The starting design is an antibody Fv whose placement on its target, a 4Fe-4S binding protein from Bacillota, is uncertain: the prediction settles on no dependable arrangement of the two. All structures and outcomes here are computed, and none has been confirmed by experiment.

Target sequence: MIKQKIVLSFPSNVVEQPFIYNLIKDYNWMVNLLKANINPRKEGRMVVEVTVQEDDYQRGLDYLQARGISIHPLEHEIVWLKDRCTQCGACSVICPTKALFMERPEMVISFDEAKCIVCGHCLKACPARAMEARF

Starting design: VH: QVQLQESGPGLVKPSETLSLTCTVSGGSISRYAWSWIRQPPGKGLEWIGYIANKIIKQYNPSLRSRVTISVDTSKNQFSLKLSSVTAADTAVYYCARMRIIVESFNIIFDIWGQGTMVTVSS VL: DIQMTQSPSSLSASVGDRVTITCQASQDIDDDLNWYQQKPGKAPKLLIYDATTLQTGVPSRFSGSGSGTDFTFTISSLQPEDIATYYCQQSDTLPFTFGLGTKVDIK

The predicted pose of the binder on its target:
Amino acid sequence: MIKQKIVLSFPSNVVEQPFIYNLIKDYNWMVNLLKANINPRKEGRMVVEVTVQEDDYQRGLDYLQARGISIHPLEHEIVWLKDRCTQCGACSVICPTKALFMERPEMVISFDEAKCIVCGHCLKACPARAMEARF
Amino acid sequence: QVQLQESGPGLVKPSETLSLTCTVSGGSISRYAWSWIRQPPGKGLEWIGYIANKIIKQYNPSLRSRVTISVDTSKNQFSLKLSSVTAADTAVYYCARMRIIVESFNIIFDIWGQGTMVTVSS
Amino acid sequence: DIQMTQSPSSLSASVGDRVTITCQASQDIDDDLNWYQQKPGKAPKLLIYDATTLQTGVPSRFSGSGSGTDFTFTISSLQPEDIATYYCQQSDTLPFTFGLGTKVDIK
Repeated sequence: MIKQKIVLSFPSNVVEQPFIYNLIKDYNWMVNLLKANINPRKEGRMVVEVTVQEDDYQRGLDYLQARGISIHPLEHEIVWLKDRCTQCGACSVICPTKALFMERPEMVISFDEAKCIVCGHCLKACPARAMEARF
Repeated sequence: QVQLQESGPGLVKPSETLSLTCTVSGGSISRYAWSWIRQPPGKGLEWIGYIANKIIKQYNPSLRSRVTISVDTSKNQFSLKLSSVTAADTAVYYCARMRIIVESFNIIFDIWGQGTMVTVSS
Repeated sequence: DIQMTQSPSSLSASVGDRVTITCQASQDIDDDLNWYQQKPGKAPKLLIYDATTLQTGVPSRFSGSGSGTDFTFTISSLQPEDIATYYCQQSDTLPFTFGLGTKVDIK
């Protein structure tokens, strides 16, 4: 059983095709969509987390390649470096899923990695550079 | 402080298999994506392919039938095999770390090895 | 495959001059363009990604602009250590492709 975050890049002529549905239905991919950037005039990209048996993963990769869809690894995780954090709270304001949040009454930052969608907004927001993309 | 170092034979006979190894230090090979890129003498750069998570592989279509990229996690190394070589495969071969920029989804090669020259000659 | 056309193929300039290199993609690549510097006998080094963003540690005299198909790389004040070949590279579509390079020399 493989569990990975990957980036799918697909041409604009593929954007209307149900390739995620086909991966789930015909190739037994469990697919969780984390982030997407879709533009009808440009290549679309999405971050997905896949859970799949190794043989089915390979069959699905072959399907994607045949349709002109590229697969790129996403080894990037958002890591909170507690030792650098000044507890300013800027990240908790901009975090779209509240993976970064302020605990009360202590007024300290907590990071729930399970809620993180790897959007990267916190990397720019932190004045102390306490948030990093780990590769 | 991730560092990459290419190694392998500098001379390969036509029709044989070119085999190179990249040794990664200062980081785990199983956590990153790794690419091979080559440069014929006095010419530009050509992307060969990458491997990620030991399993995800993408190859340049121009080379796909002849290329294999693999990982040896016990040695923290990844390798390139290019079969049926000709003089056109003479180049400096680089290994590189491939990264995706989290916000833009753009892909970069941010760490390169020093390169190793491979000559295909009788 | 996306072809990347760089211009000029070479140039010579004096220290302190503004240097401009162009890169044209054969199709729309949005901002997925990177610039590399390769000094003689060395591996390429990433300078700019996403067309305009400087890599950490890169001097501010380097800049990039453009999107879509037309991109520009600029050295605002050429220094002796900038003697190199500069490559654009697209990462929008596999296979990743590079321009043929622009060799920059000092007069």

Binder residues are marked heavy or light and numbered sequentially along each chain, rather than by an antibody numbering scheme. Residues without a chain name belong to the target. Each trial mutates the reference, meaning the best design so far, and is compared with it.

Problem: Give a verdict on heavy V102→I + light D32→T + light S91→L: is the predicted binding tighter, looser or the same?

Solution: Looser, by prediction. The mutations enlarge a hydrophobic side chain in CDR-H3, remove a negative charge from CDR-L1 and replace a small hydroxyl side chain with leucine in CDR-L3. Neither design docks reliably, so contacts cannot explain the decline. The starting design remains the reference.

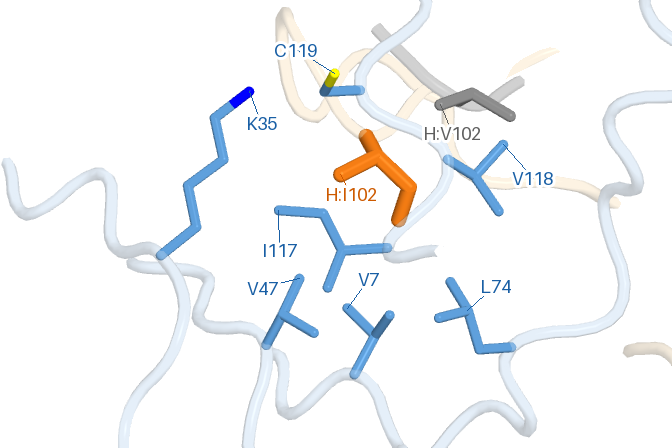
Heavy V102→I near target V7, K35, V47 and L74, with the old side chain gray, the new one orange and target residues blue. Dashes in these pictures mark polar contacts in a single prediction; the text counts only contacts that most of the models share.

Problem: Would the heavy I100→E variant be expected to bind better or worse than the reference?

Solution: It is expected to bind worse. This CDR-H3 position trades a hydrocarbon side chain for a carboxylate, which is costly to bury without a partner. That may be the trouble, but the placement is uncertain both before and after. The mutation is dropped.

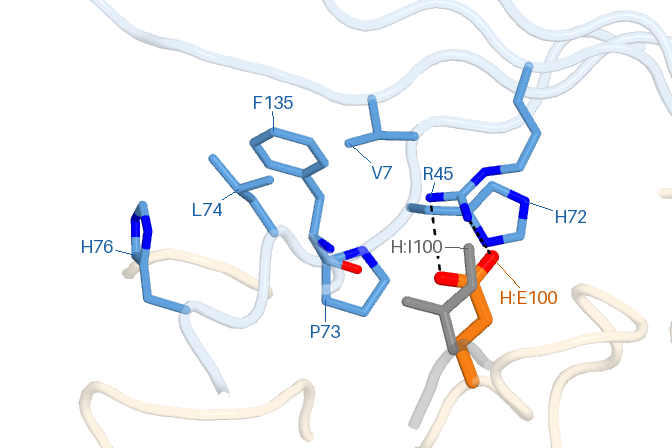
Heavy I100→E with target V7, R45, H72 and L74.

Problem: If heavy S104→G were adopted, would it be worth keeping for predicted binding?

Solution: Not especially; predicted binding barely changes. Glycine removes a hydroxyl and gives CDR-H3 more backbone freedom, but the binder still finds no definite seat on the target. Serine stays.

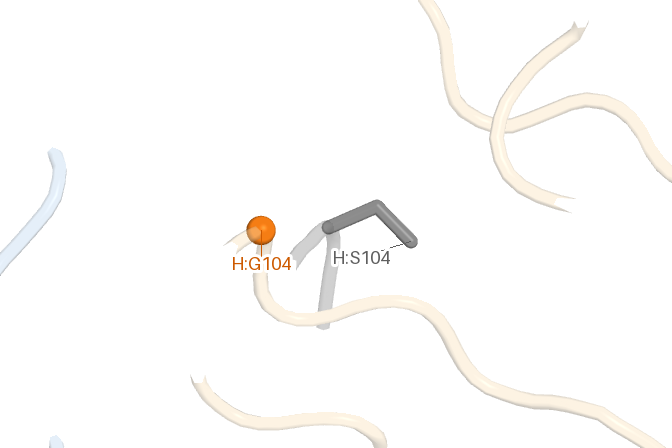
Heavy S104→G, with no target residue close enough to be drawn.

Problem: What's the verdict on heavy I100→F?

Solution: Favourable: predicted binding improves. With isoleucine the docking is unresolved, whereas with phenylalanine the complex takes a defined shape, the ring resting against V7 and L74. Both are hydrophobic residues, so a broad, nonpolar ring plausibly covers them better than isoleucine can and helps anchor CDR-H3. This variant becomes the reference.

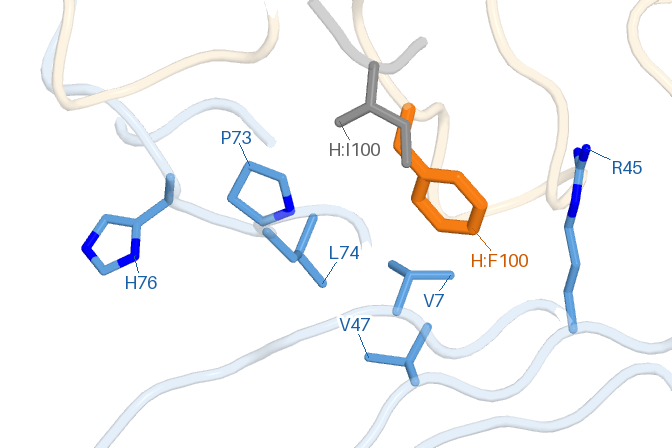
Heavy I100→F with target V7, V47 and L74.

Problem: Could you tell me whether heavy G26→F + heavy I55→E + heavy R99→F tends to improve or spoil modelled binding?

Solution: It tends to spoil it in the model. In the reference, heavy R99 of CDR-H3 forms a salt bridge with E77, which phenylalanine cannot do. Heavy I55 of CDR-H2 grazes Q58, L61 and Q65, and heavy G26 of CDR-H1 has no consistent contact. The variant no longer docks convincingly. Losing the ion pair or placing a charge beside L61 could each contribute, and all three mutations are discarded.

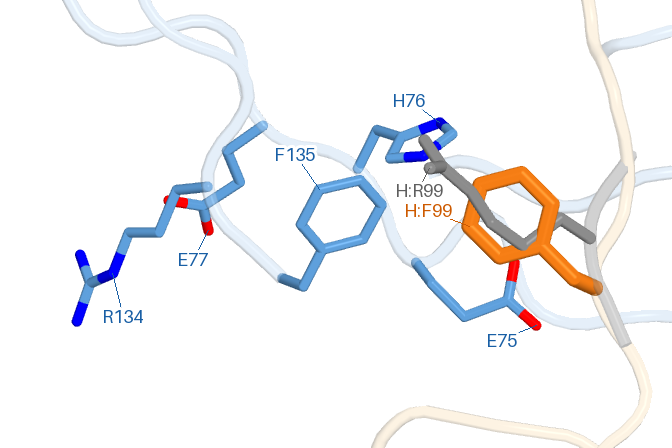
Heavy R99→F with target E75, H76 and E77.

Problem: Would you expect heavy Y50→R + heavy E103→D + light I29→Y to destabilise the complex?

Solution: No, the complex is predicted to be stabilised. In CDR-H2, heavy Y50 lies against H72 and hydrogen-bonds to it. Arginine instead makes a salt bridge with E43 and a hydrogen bond to S70, uses that suit its long reach and charged tip. Heavy position 103 in CDR-H3 only brushes K35 with either acid, and light position 29 in CDR-L1 gives up a faint contact with K42.

The binder also shifts. Heavy R31 gains a hydrogen bond to the E75 backbone, heavy I56 meets S70 and light D92 meets K42, while heavy A52 eases off P73 and the heavy R99 bridge to E77 breaks. The arginine at heavy position 50 is a tempting explanation, but it is not tested alone. All three mutations enter the reference.

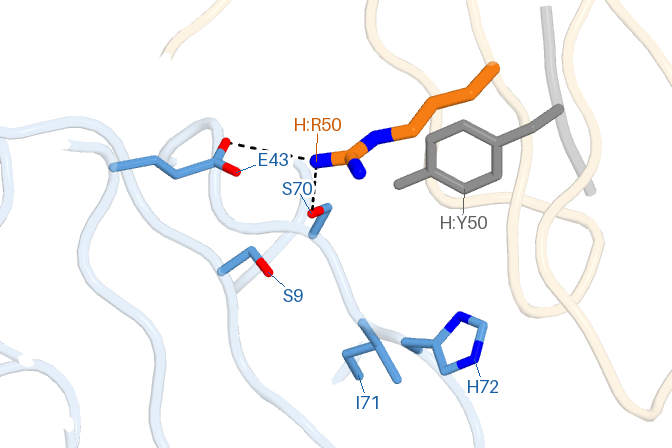
Heavy Y50→R with target E43, S70 and H72.

Problem: Give a verdict on heavy A52→R + heavy K57→A + heavy N106→E: tighter, looser or the same in the prediction?

Solution: Much looser, as predicted, and the docking becomes unreliable. Heavy A52 in CDR-H2 sits at the edge of I71 and P73, where arginine may not fit. Heavy K57, in the same loop, hydrogen-bonds to Q65 through its backbone, which alanine could in principle still do. Heavy N106 in CDR-H3 skims R45, so glutamate might seem attractive there, but any benefit fails to rescue the combination. The reference stands.

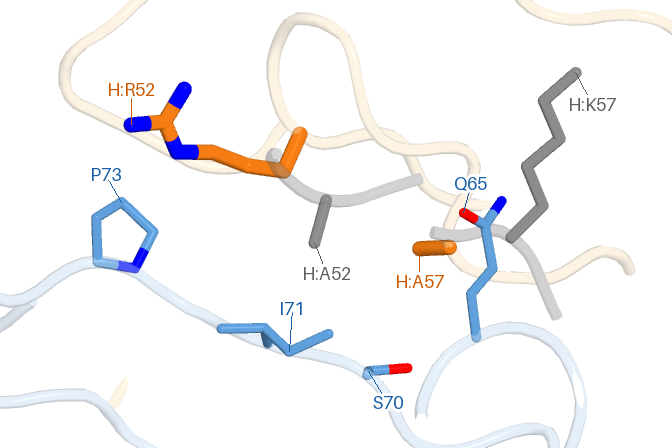
Heavy A52→R and heavy K57→A with target Q65, S70, I71 and P73.

Problem: Would the light T93→L variant be predicted to bind better or worse than the reference?

Solution: Neither; the prediction is about the same. Threonine in CDR-L3 has only glancing contact with R41 and E43, while leucine nestles against F10, P11 and E43. The binder moves, bringing heavy A52 and heavy N53 onto P73 and heavy I55 onto Y57. In exchange, heavy I56 leaves S70, heavy I107 leaves R45, and light D28 loses its salt bridge with R41. Gains and losses appear to cancel, and leucine is not kept.

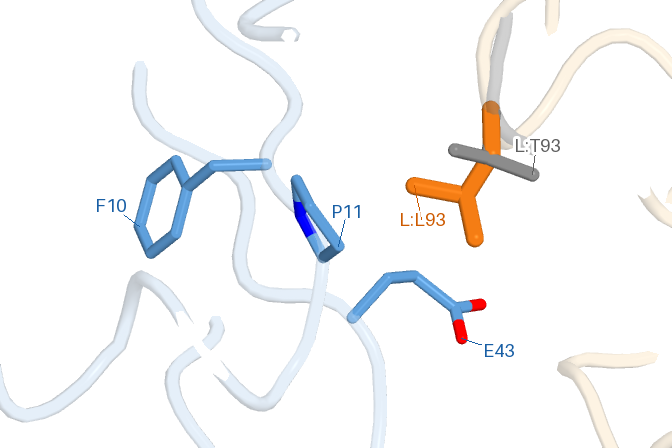
Light T93→L with target F10, P11 and E43, the old binder laid onto the new pose.

Problem: If heavy S30→G + heavy F100→W + light T53→D were adopted, would the set be worth keeping?

Solution: No, predicted binding declines with it. Heavy S30 in CDR-H1 only grazes P73, and light T53 in CDR-L2 makes no lasting contact, but heavy F100 rests on V7. After mutation the binder has no trustworthy placement. Tryptophan may be too bulky for this spot, although the other two mutations could share the blame. None is carried forward.

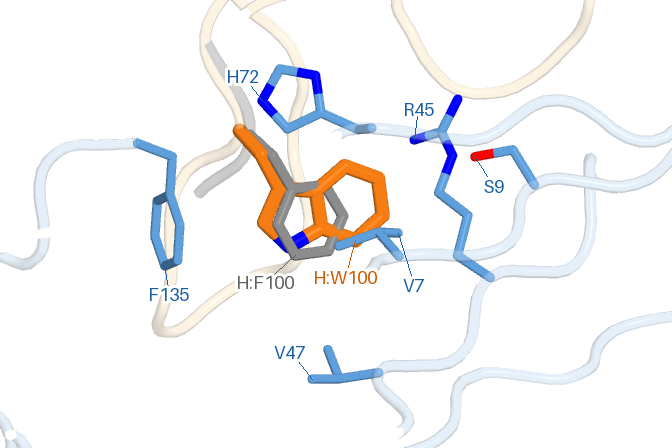
Heavy F100→W with target V7, R45, V47 and H72, the variant laid onto the earlier design's pose.

Problem: What's the verdict on heavy R50→Y + light D30→G + light D32→G?

Solution: Unfavourable, with weaker predicted binding. Heavy R50 pairs with E43 and hydrogen-bonds to S70, while both CDR-L1 aspartates form salt bridges with K42. The mutations remove all three charges, and the docking loses definition. This suggests that charge pairing around K42 and E43 matters, without showing which pair matters most. The reference is unchanged.

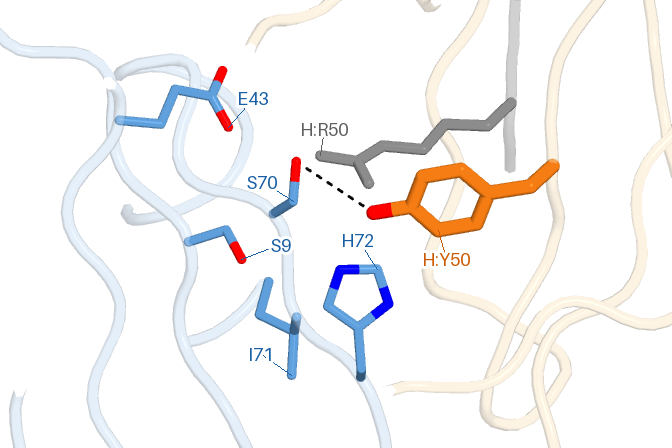
Heavy R50→Y with target E43, S70 and H72.

Problem: Please tell me whether heavy A33→T + heavy I56→N + light T93→S tends to improve or spoil computed binding.

Solution: It improves computed binding greatly. Heavy I56 in CDR-H2 simply leans on Q65, S70 and I71. Asparagine keeps the contact with S70 and I71 and adds hydrogen bonds to Q65 and to the backbone of I69 and I71. An amide can both donate and accept hydrogen bonds, which probably suits this stretch of accessible backbone.

In CDR-H1, heavy A33 brushes H72, and threonine extends that slight contact to I71 and P73. Light S93 sits more closely against E43 than threonine does. Elsewhere, light L94 gains a backbone hydrogen bond to E43, heavy R31 swaps its bond to the E75 backbone for a salt bridge with that residue, and light D28 loses its bridge to R41. The credit belongs to the set, which becomes the reference.

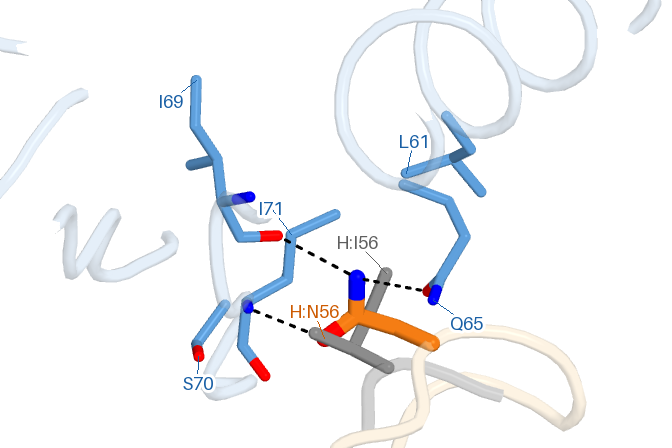
Heavy I56→N with target Q65, I69, S70 and I71.

Problem: Would you expect heavy K54→R to destabilise the complex?

Solution: No, the prediction has it stabilised. Lysine at this CDR-H2 position has no steady partner, and arginine only just reaches Q58. Heavy R50 and heavy I107 gain packing against H72, while light S93 loses its packing on E43 and light L94 its hydrogen bond there. The mutated residue's own contact hardly explains the gain, which may be indirect. Arginine joins the reference.

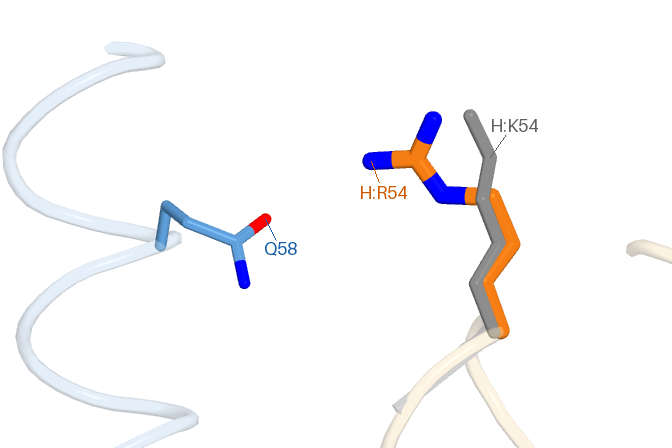
Heavy K54→R with target Q58, the old binder laid onto the new pose.

Problem: Give a verdict on heavy R31→N + heavy T33→L + heavy I55→S: is the modelled binding tighter, looser or the same?

Solution: Far looser in the model. In the current reference, heavy R31 hydrogen-bonds to the H76 backbone and lies against V118, whereas asparagine only skims P73, E75 and C116. Heavy T33 now hydrogen-bonds to H72, and leucine can offer only packing, against H72 and P73. Heavy I55 covers L61, a contact that serine loses.

Heavy R50 also loses its hold on H72 and the I71 backbone, and heavy N53 its hydrogen bond to Y57. The damage seems to spread through CDR-H1 and CDR-H2, and the set is rejected.

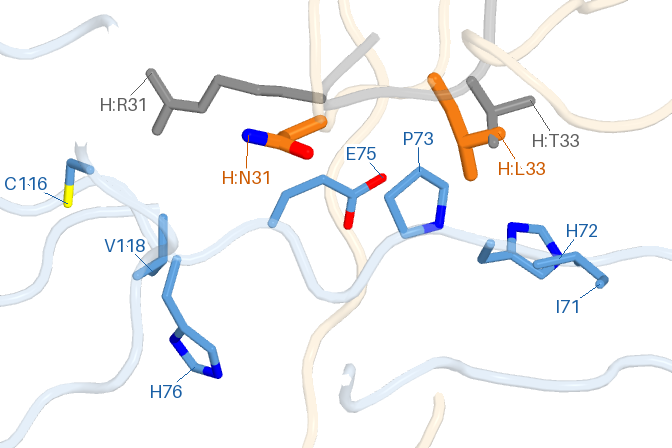
Heavy R31→N and heavy T33→L with target H72, P73, E75, H76 and V118.

Problem: Would the heavy R31→L variant be expected to bind better or worse than the reference?

Solution: Neither; expected binding is about the same. Leucine gives up the hydrogen bond to H76 and makes only faint contact with P73, E75 and V118. The arginine's contacts thus look dispensable, hinting that the previous trial's decline owes more to heavy positions 33 and 55, though asparagine itself is not tested alone. Arginine stays.

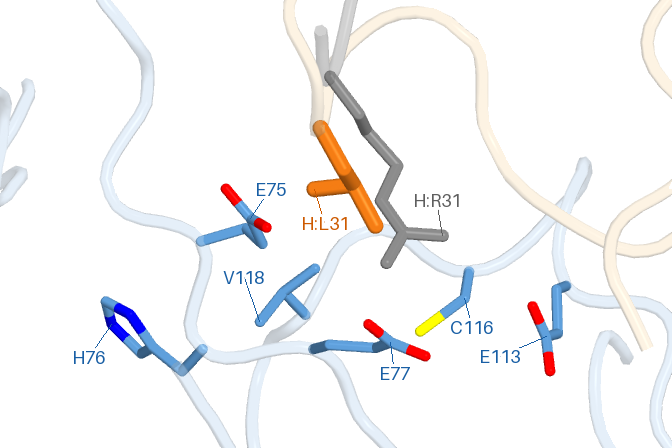
Heavy R31→L with target E75, H76 and V118.

Problem: If heavy F100→K were adopted, would it be worth keeping?

Solution: No, predicted binding falls sharply. The ring against V7 gives way to a flexible, charged side chain, and the binder's placement becomes doubtful. Since glutamate also fares poorly here, this hydrophobic spot appears to dislike charge of either sign. Phenylalanine stays.

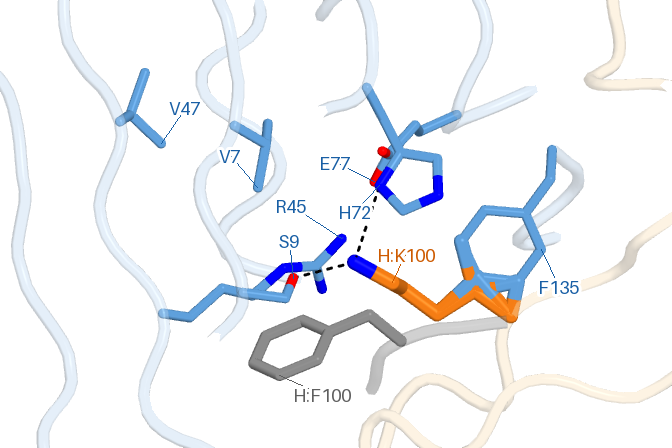
Heavy F100→K with target V7, R45 and V47.

Problem: What's the verdict on heavy F100→T + light S91→K + light S93→E?

Solution: Strongly unfavourable, with much weaker predicted binding. The binder shifts, and heavy T100 lies against F135, bonding backbone to backbone, instead of covering V7. In CDR-L3, light S91 has a backbone hydrogen bond to R45, whereas lysine puts a positive charge close to that arginine. Light E93 grazes R41 where serine grazes E43.

Heavy R50 gains a salt bridge with E43 and heavy R99 engages R134, but heavy R50 loses its grip on I71 and H72, and heavy Y32 leaves E75. The new contacts apparently cannot make up for the lost ones and the likely repulsion. The set is discarded.

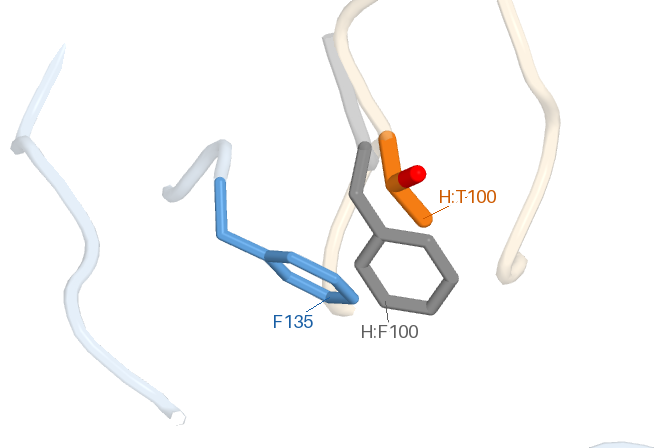
Heavy F100→T with target F135, the old binder laid onto the new pose.

The best design overall is the reference established by heavy K54→R. It carries heavy A33→T + heavy Y50→R + heavy K54→R + heavy I56→N + heavy I100→F + heavy E103→D + light I29→Y + light T93→S. Its predicted binding is far better than that of the start, and its interface is modelled with confidence.

Final design: VH: QVQLQESGPGLVKPSETLSLTCTVSGGSISRYTWSWIRQPPGKGLEWIGRIANRINKQYNPSLRSRVTISVDTSKNQFSLKLSSVTAADTAVYYCARMRFIVDSFNIIFDIWGQGTMVTVSS VL: DIQMTQSPSSLSASVGDRVTITCQASQDYDDDLNWYQQKPGKAPKLLIYDATTLQTGVPSRFSGSGSGTDFTFTISSLQPEDIATYYCQQSDSLPFTFGLGTKVDIK

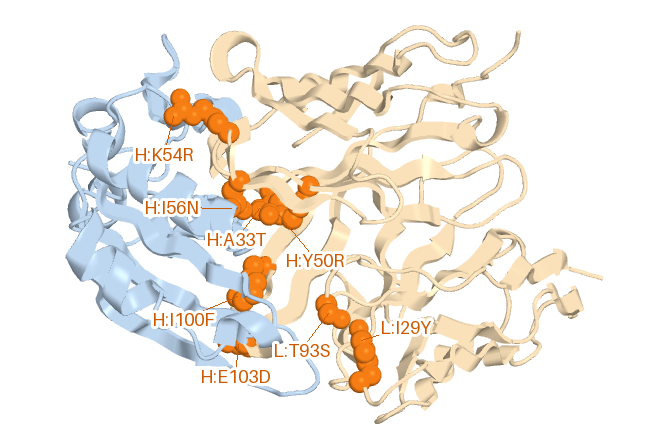
The whole final complex, with the target pale blue, the binder pale orange and the side chains that differ from the start as orange spheres.

Against this target, the predictions favor a hydrophobic anchor surrounded by well-matched polar contacts. The clearest preference is phenylalanine at heavy position 100, against V7. Nearby in the final model, heavy V102 covers L74 and F135, and heavy F105 lies along K35, A36, N37 and R45. Along Q65 and I69 to H72, the favored design offers hydrogen-bonding side chains, namely heavy T33, heavy R50 and heavy N56, with a small heavy A52 against P73 and a hydrophobic heavy I55 on L61. Opposite charges complete the interface: light D30 and light D32 face K42, light D30 also reaches R41, heavy D103 pairs with K35, and heavy R99 with E77. Support for these comes from combined mutations or the final model alone.

Arginine is preferred to lysine at heavy position 54, while heavy position 31 and light position 93 each tolerate leucine. The predictions argue most directly against a charge at heavy position 100. More tentatively, they discourage bulk at heavy position 52, a positive charge at light position 91 beside R45, and removal of the acids facing K42.